User: How does this antibody Fv sit on its target, a DUF4878 domain-containing protein from the Bacteroidota/Chlorobiota group?

Target: MKYMFLLLLLIAGCELIRIGPNSSGVIILSRETSIGSVYLFKAELDSNNSHAAVQILAKSDGTKYLARERYEMQSEMERLGRILANRTISLYRTDTLQNDSHRIILEFDYLKTYIFTTKKIDNQWYIVDIQNDKQ

Starting design: VH: QVQLQQPGSELVRPGASVKLSCKASGYDFDDFDFHWVKQRPGQGLEWIGNIYESSGDTNYNEKFKRKATLTVDTSSNTAYMELSSLTSEDSAVYFCTVGRPVYWGQGTSVTVSS VL: DVVMTQTPLSLPVSLGDQASISCRSSQSLVDKYFPSLLHWYLQKPGQSPKLLIYKVSNRFSGVPDRFSGSGSGTDFTLKISRVEAEDLGVYFCSQVIYEPYTFGGGTKLEIK

Predicted starting complex, target first:
Amino acid sequence: MKYMFLLLLLIAGCELIRIGPNSSGVIILSRETSIGSVYLFKAELDSNNSHAAVQILAKSDGTKYLARERYEMQSEMERLGRILANRTISLYRTDTLQNDSHRIILEFDYLKTYIFTTKKIDNQWYIVDIQNDKQ
Amino acid sequence: QVQLQQPGSELVRPGASVKLSCKASGYDFDDFDFHWVKQRPGQGLEWIGNIYESSGDTNYNEKFKRKATLTVDTSSNTAYMELSSLTSEDSAVYFCTVGRPVYWGQGTSVTVSS
Amino acid sequence: DVVMTQTPLSLPVSLGDQASISCRSSQSLVDKYFPSLLHWYLQKPGQSPKLLIYKVSNRFSGVPDRFSGSGSGTDFTLKISRVEAEDLGVYFCSQVIYEPYTFGGGTKLEIK
């Protein structure tokens, strides 16, 4: 029996949540926190929603993408979705880099590590870089 | 879940070579990192090396550079290790693994009969 | 090569006892993104090793919470709060920071 209905119930005007890995608590899927923005991005990839996933991205200099740039990025989001969608986040760590800049390190399925650089722009967190850590 | 299928045993003659296989299934990763580990009876574990499925790039433990050759067939998600110039020192169980290691195959027991 | 030294080599226990296994590295195990890439495995007779604890203190999927890991630098410990029959076997630590990756010599957890 699947208990995905908690996520669906929260869509009705409440915050989306996920249970963090290894008893790390509840993560709110929103751009209000750096970890929340990355979990929201993953959730949009899980839903095959490249359009919404692109909205969580911003430029490394802290400026937002133009609509044309977002459109051009959708095929890259579809490619990332084929890699990351429906994989379990088995561990995460948040590192503070500078004022309003965090590195979110995710481990998928105990195997693959991806590093998300996030910045706070206009009081919301965006992803400005995504790297695969090939160890 | 990732599953790694290895043949159970190989019987080989001294001086010959053997090619061990490891077929991965259960996930659709774009890059498996296959590792190989040796365990002789009553002894510890030795890392032999690894190969990245997507690039074919390899890293070897210096002890095994002249003994082992790692290859991969990406179309079948199968990694191979060829052991050359076999001696009794090569009689061992050889595990394939992914994730340094996270998932282990059941191992192939190689017996080098004199 | 980084030498991984486990103690004790044999650890006889009664069921329900706490058990503690030490693993020491010849070099500090510092990683760029995680505290240390130090892992613990259990190998039962006739089986392959199975991951228990990875990156010092994180339990792998399905591992009971009676298993815990700790340590930093060169000194690491695996603890089992209440040993059960299914916990018997040989425990290995490993480091996966410096090539060649190396394993401890093993600790056999066995009934008194």

Advisor: All structures and binding outcomes here are computed, not measured. Numbering is sequential along each chain, heavy (HC) and light (LC).

LC Y33 and F34, in CDR-L1, lie across target strands bearing L91, I105 and I115. LC Y54 and K55 engage target E107. A target loop presents D109, Y110 and L111 to HC Y27, F29, V102 and Y103 and to LC F60, while HC R100 reaches the target's terminal Q135.

User: What does LC F to L at position 34 do?

Advisor: It is predicted to diminish binding. The phenylalanine rests against target L91 and I105, whereas the candidate has no reliable pose. Leucine may be too small to cover that hydrophobic patch.

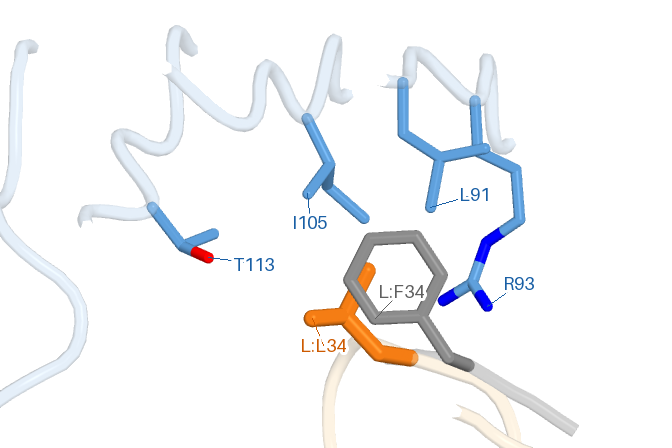
LC F to L at position 34 near target L91 and I105, with the old side chain gray, the new one orange and target residues blue. The close-ups each come from a single predicted structure, whose polar contacts are dashed; the discussion ignores those that don't recur across predictions.

User: What about HC D to T at position 30, HC Y to N at 52 and LC Y to D at 33?

Advisor: This candidate scores below the parent, and its placement is uncertain. The two HC residues only graze the target in the parent, but LC Y33 lies against target R103, I105, I115 and D133. That makes it the likeliest cause, though this combination cannot isolate it.

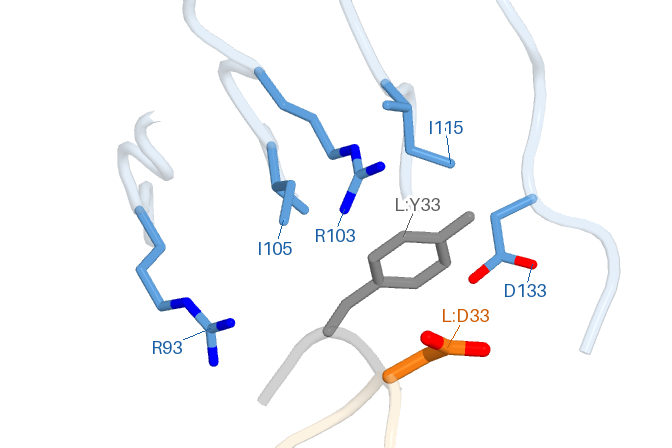
LC Y to D at position 33, overlaid on the parent's pose, near target R103, I105 and I115.

User: And LC P to E at position 35?

Advisor: Predicted binding is essentially unchanged, so the parent stays. Both residues just brush target R93, and the new charge finds no salt bridge. Elsewhere, LC K32 pairs with target D133, while HC V98 leaves target L111.

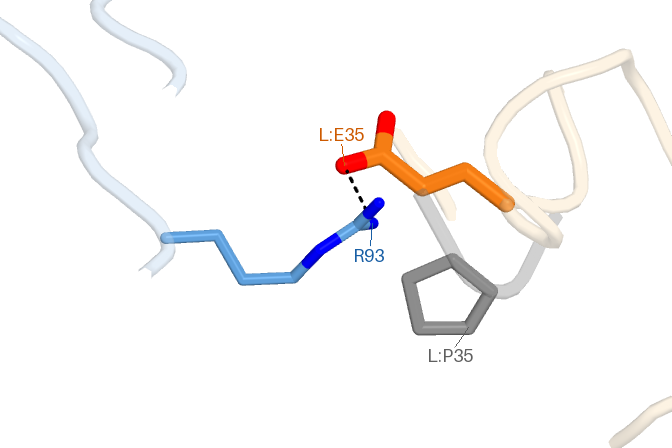
LC P to E at position 35 beside target R93.

User: Suppose the LC takes Y to D at position 33, K to Y at 55 and F to L at 60.

Advisor: Expect a much weaker binder. No dependable pose emerges. The substitutions remove the ring over target I105, the positive charge paired with target E107 and the ring against target Y110, and any of these could matter.

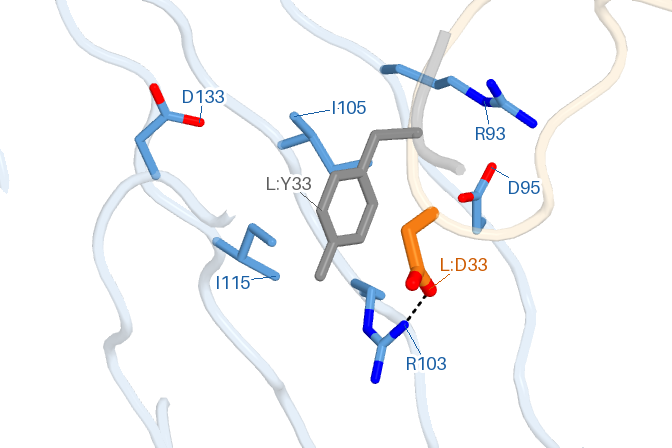
LC Y to D at position 33 with target R93, R103, I105 and D133.

User: How about HC Y to W at position 27, HC R to G at 100 and LC Y to F at 33?

Advisor: The predicted effect is strongly negative, with no trustworthy pose. HC 27 loses the hydroxyl suited to hydrogen bonding with target D109, and glycine has no side chain to reach target Q135. The LC substitution keeps its ring and looks milder, but the effects cannot be separated.

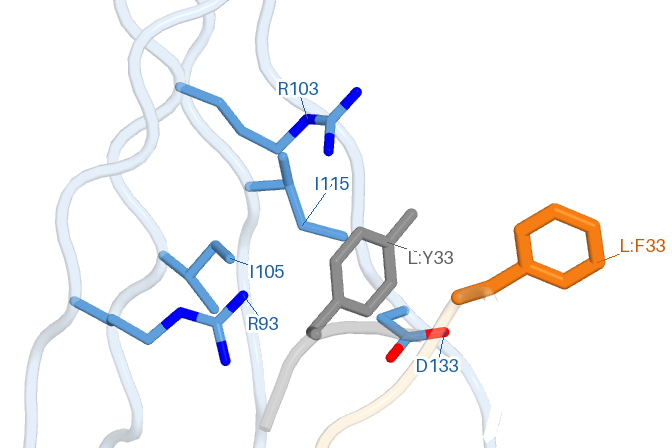
LC Y to F at position 33, overlaid on the parent's pose, near target I105, I115 and D133.

User: What happens with LC Y to W at position 54?

Advisor: Predicted binding falls sharply. This framework tyrosine hydrogen bonds to target E107 and the backbone of S90, and leans on target Y110. The candidate cannot be placed with confidence; tryptophan probably crowds the site and cannot reproduce the hydroxyl's bonds.

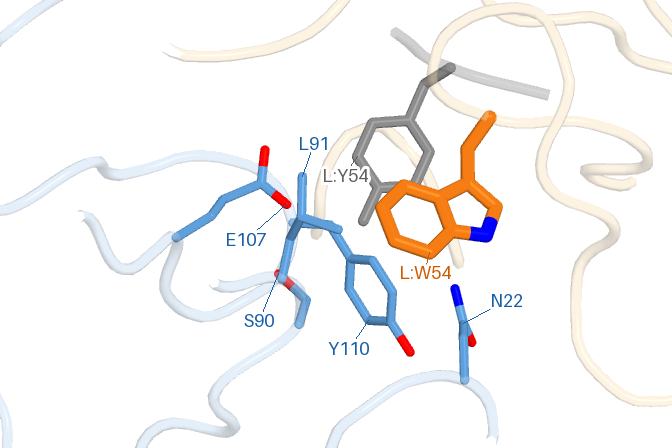
LC Y to W at position 54 near target S90, E107 and Y110.

User: And LC Y to D at position 33 alone?

Advisor: It is expected to be a weaker binder, again without a settled pose. Besides its side-chain contacts, the tyrosine bonds through its backbone to target R93. Despite the nearby arginines, aspartate seems a poor fit: it cannot cover target I105 and I115, and target D133 may repel it.

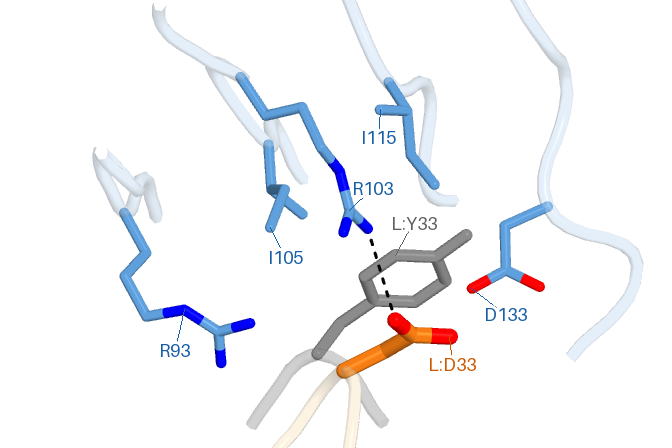
LC Y to D at position 33 among target R93, I105, I115 and D133.

User: What of HC F to L at position 29, HC R to D at 100 and LC F to Q at 60?

Advisor: The candidate scores far below the parent and has no clear docking position. It gives up the rings against target L111, K112 and Y110, and reverses the charge beside target Q135. Each loss is plausible as a cause.

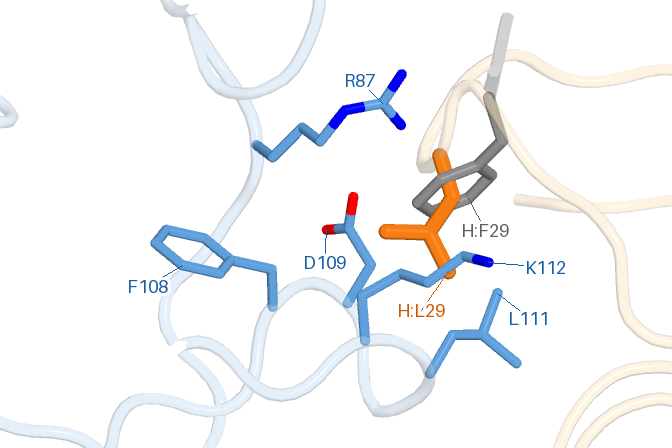
HC F to L at position 29, overlaid on the parent's pose, near target R87, L111 and K112.

User: Consider HC F to T at position 29, HC V to T at 102 and LC F to Y at 60.

Advisor: These are predicted to diminish binding greatly, leaving the pose unresolved. All the original residues touch target Y110 or L111. Added polarity may suit that nonpolar surface badly, though no single substitution can be blamed.

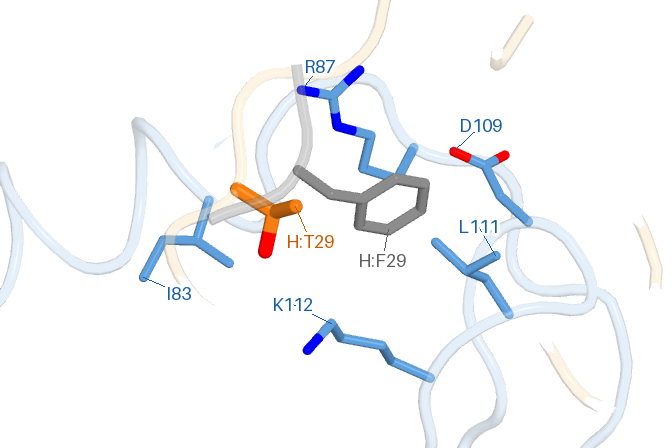
HC F to T at position 29 near target D109, L111 and K112.

User: What does LC F to W at position 34 give?

Advisor: It is predicted to boost binding, and this candidate becomes the parent. Tryptophan keeps target L91 and I105, extends to target Y92, R93, L106 and E107, and hydrogen bonds to target T113. LC P35 also settles against target R93. Together with the leucine result, this suggests that the strands reward a broad ring.

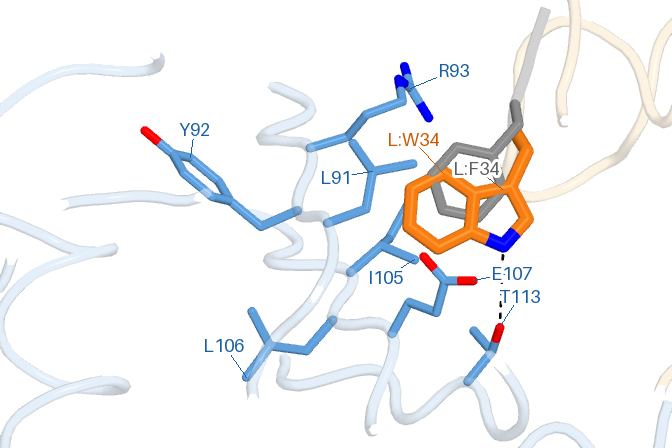
LC F to W at position 34 with target L91, R93, I105 and T113.

User: From there, what about HC Y to R at position 27, HC D to Y at 33 and LC F to Y at 60?

Advisor: Predicted binding is reduced. HC 27 abandons target D109 and L111 for a backbone bond with target A85, putting its positive charge close to target R87. HC Y33 picks up target Q135, and LC 60 keeps target Y110. The lost contacts and charge repulsion at HC 27 are plausible causes, but are not isolated.

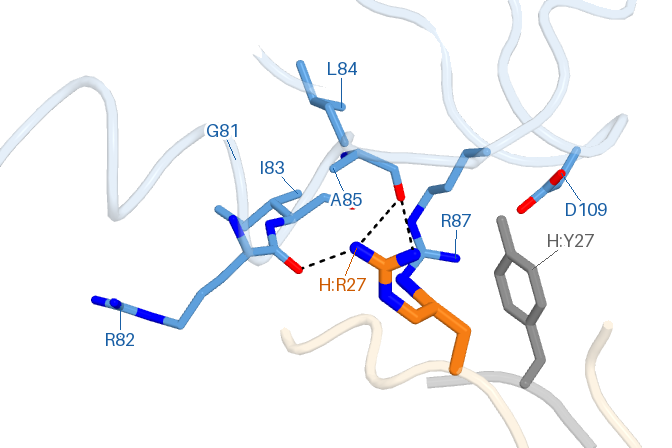
HC Y to R at position 27 near target A85, R87 and D109.

User: And HC F to V at position 32, D to Y at 33 and S to N at 55?

Advisor: Predicted binding is improved, so all three carry forward in the new parent. None of the old residues holds a steady target contact. Now HC V32 meets target K112, HC Y33 lies along target K134, and HC N55 skims that same lysine. Target K112 also trades HC F29 and D31 for HC Y27 and D28. Covering the lysines' hydrocarbon stems may help, but the credit belongs to the set.

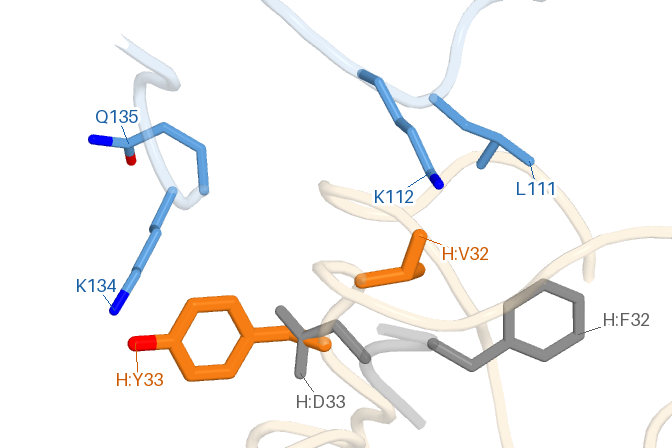
HC D to Y at position 33 and F to V at 32, near target K112 and K134.

User: How do HC Y to W at position 52, LC W to F at 34 and LC P to V at 35 fare?

Advisor: The predicted effect is heavily negative. HC 52 still touches target K134, but LC 34 loses its hold on the strands and LC 35 eases away from target R93. HC R100 shifts from target Q135 to E107. Losing the tryptophan probably contributes, given its earlier benefit.

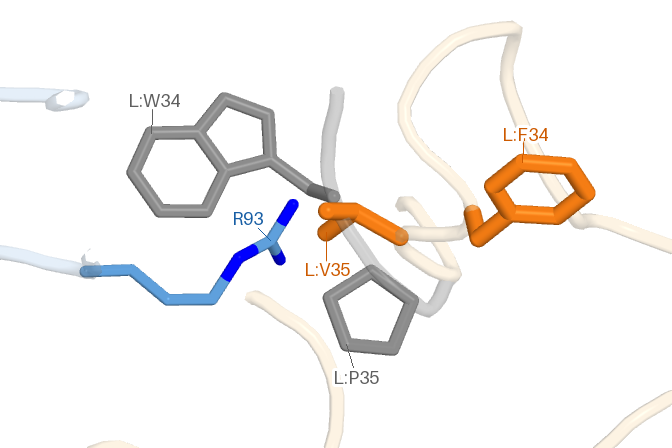
LC W to F at position 34 and P to V at 35 near target R93, with the old binder overlaid on the new pose.

User: What about HC Y to F at position 33?

Advisor: It scores level with the parent, which is retained. Phenylalanine keeps target K134 and adds contact and a backbone hydrogen bond with target Q135, for no net gain. The hydroxyl appears dispensable.

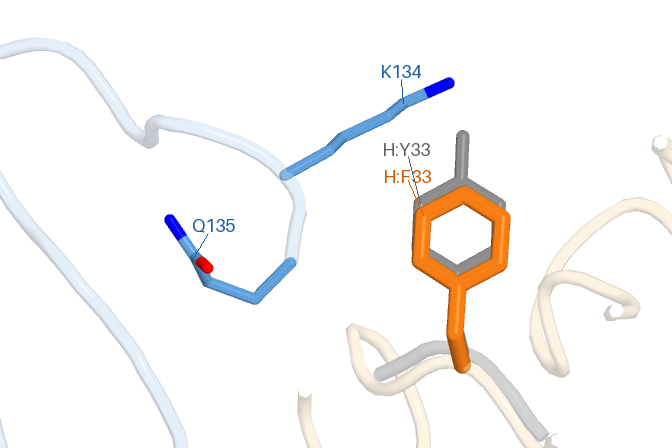
HC Y to F at position 33 beside target K134 and Q135.

User: And HC E to L at position 53, with LC Y to D at 33 and LC W to F at 34?

Advisor: This is expected to be a far weaker binder. HC 53 has no steady contact either way. LC D33 only grazes target R93 and R103, and LC F34 retains just target R93, so both leave target I105. New HC hydrogen bonds to target Y114 and N132 apparently cannot compensate.

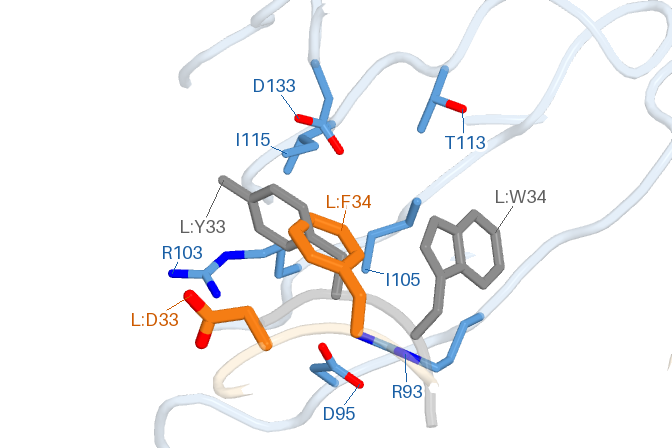
LC W to F at position 34 and Y to D at 33, near target R93, R103 and I105.

User: What comes of HC Y to V at position 33, HC Y to H at 103 and LC Y to F at 54?

Advisor: The candidate scores below the parent. HC V33 no longer reaches target K134, while HC H103 keeps target L111. LC F54 stays against target L91 and Y110 but has no hydroxyl for target E107. HC Y27 also loses its bond to target D109, so several losses could contribute.

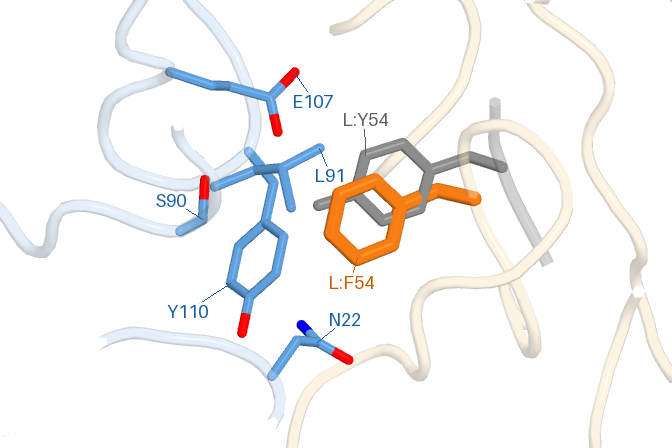
LC Y to F at position 54 near target L91, E107 and Y110.

User: How about HC D to E at position 31, HC Y to W at 33 and LC Y to K at 33?

Advisor: Predicted binding drops. HC E31 gains a hydrogen bond to target Y114, HC W33 bonds to the target backbone at K134 and Q135, and LC K33 forms a salt bridge with target D133. However, LC 33 loses target R103 and I115, and LC W34 slips off target E107 and T113. Poorer coverage of the strands may outweigh the new polar bonds.

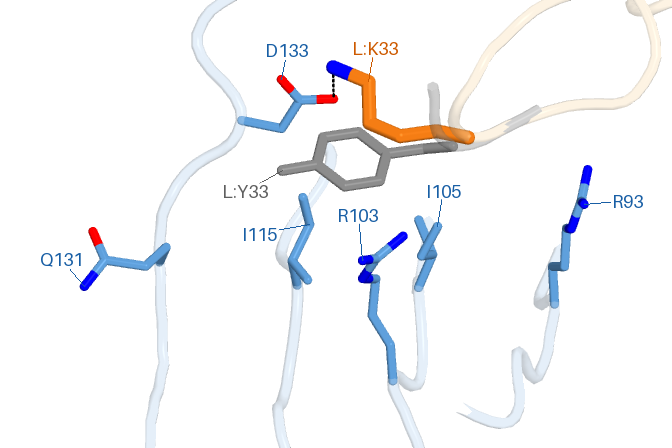
LC Y to K at position 33 with target R103, I105, I115 and D133.

User: Which design is best overall, and what does this target want?

Advisor: The best combines LC F to W at position 34 with HC F to V at 32, D to Y at 33 and S to N at 55. It is predicted to bind far better than the start, with a confidently modelled interface.

Final design: VH: QVQLQQPGSELVRPGASVKLSCKASGYDFDDVYFHWVKQRPGQGLEWIGNIYESNGDTNYNEKFKRKATLTVDTSSNTAYMELSSLTSEDSAVYFCTVGRPVYWGQGTSVTVSS VL: DVVMTQTPLSLPVSLGDQASISCRSSQSLVDKYWPSLLHWYLQKPGQSPKLLIYKVSNRFSGVPDRFSGSGSGTDFTLKISRVEAEDLGVYFCSQVIYEPYTFGGGTKLEIK

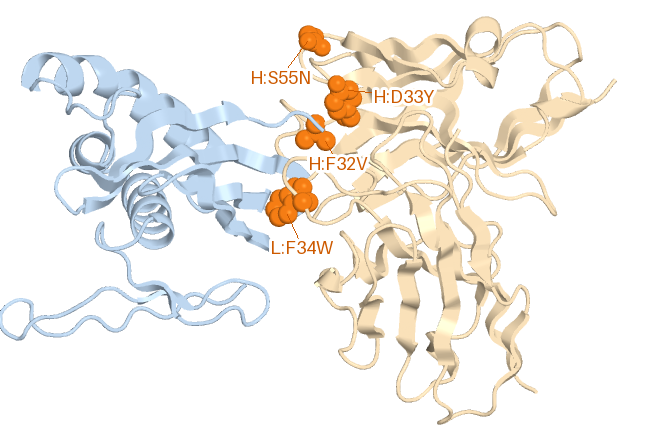
The whole final complex, with the target pale blue, the binder pale orange and side chains that differ from the start as orange spheres.

The predictions favor broad aromatic rings over the target's L91, I105 and I115: tyrosine at LC 33 and tryptophan at LC 34. They also favor tyrosine at LC 54, bonding to target E107 beside the LC K55 salt bridge. Along target K134, tyrosine or phenylalanine serves at HC 33.

With less certainty, since the evidence comes from combined substitutions, they favor HC Y27 at target D109, HC V32 at target K112, and nonpolar side chains such as HC V102 and LC F60 around target Y110 and L111.

They disfavor a smaller residue at LC 34, aspartate at LC 33, tryptophan at LC 54 and, tentatively, positive charge beside target R87. Extra polar bonds do not appear to repay lost aromatic coverage of the strands.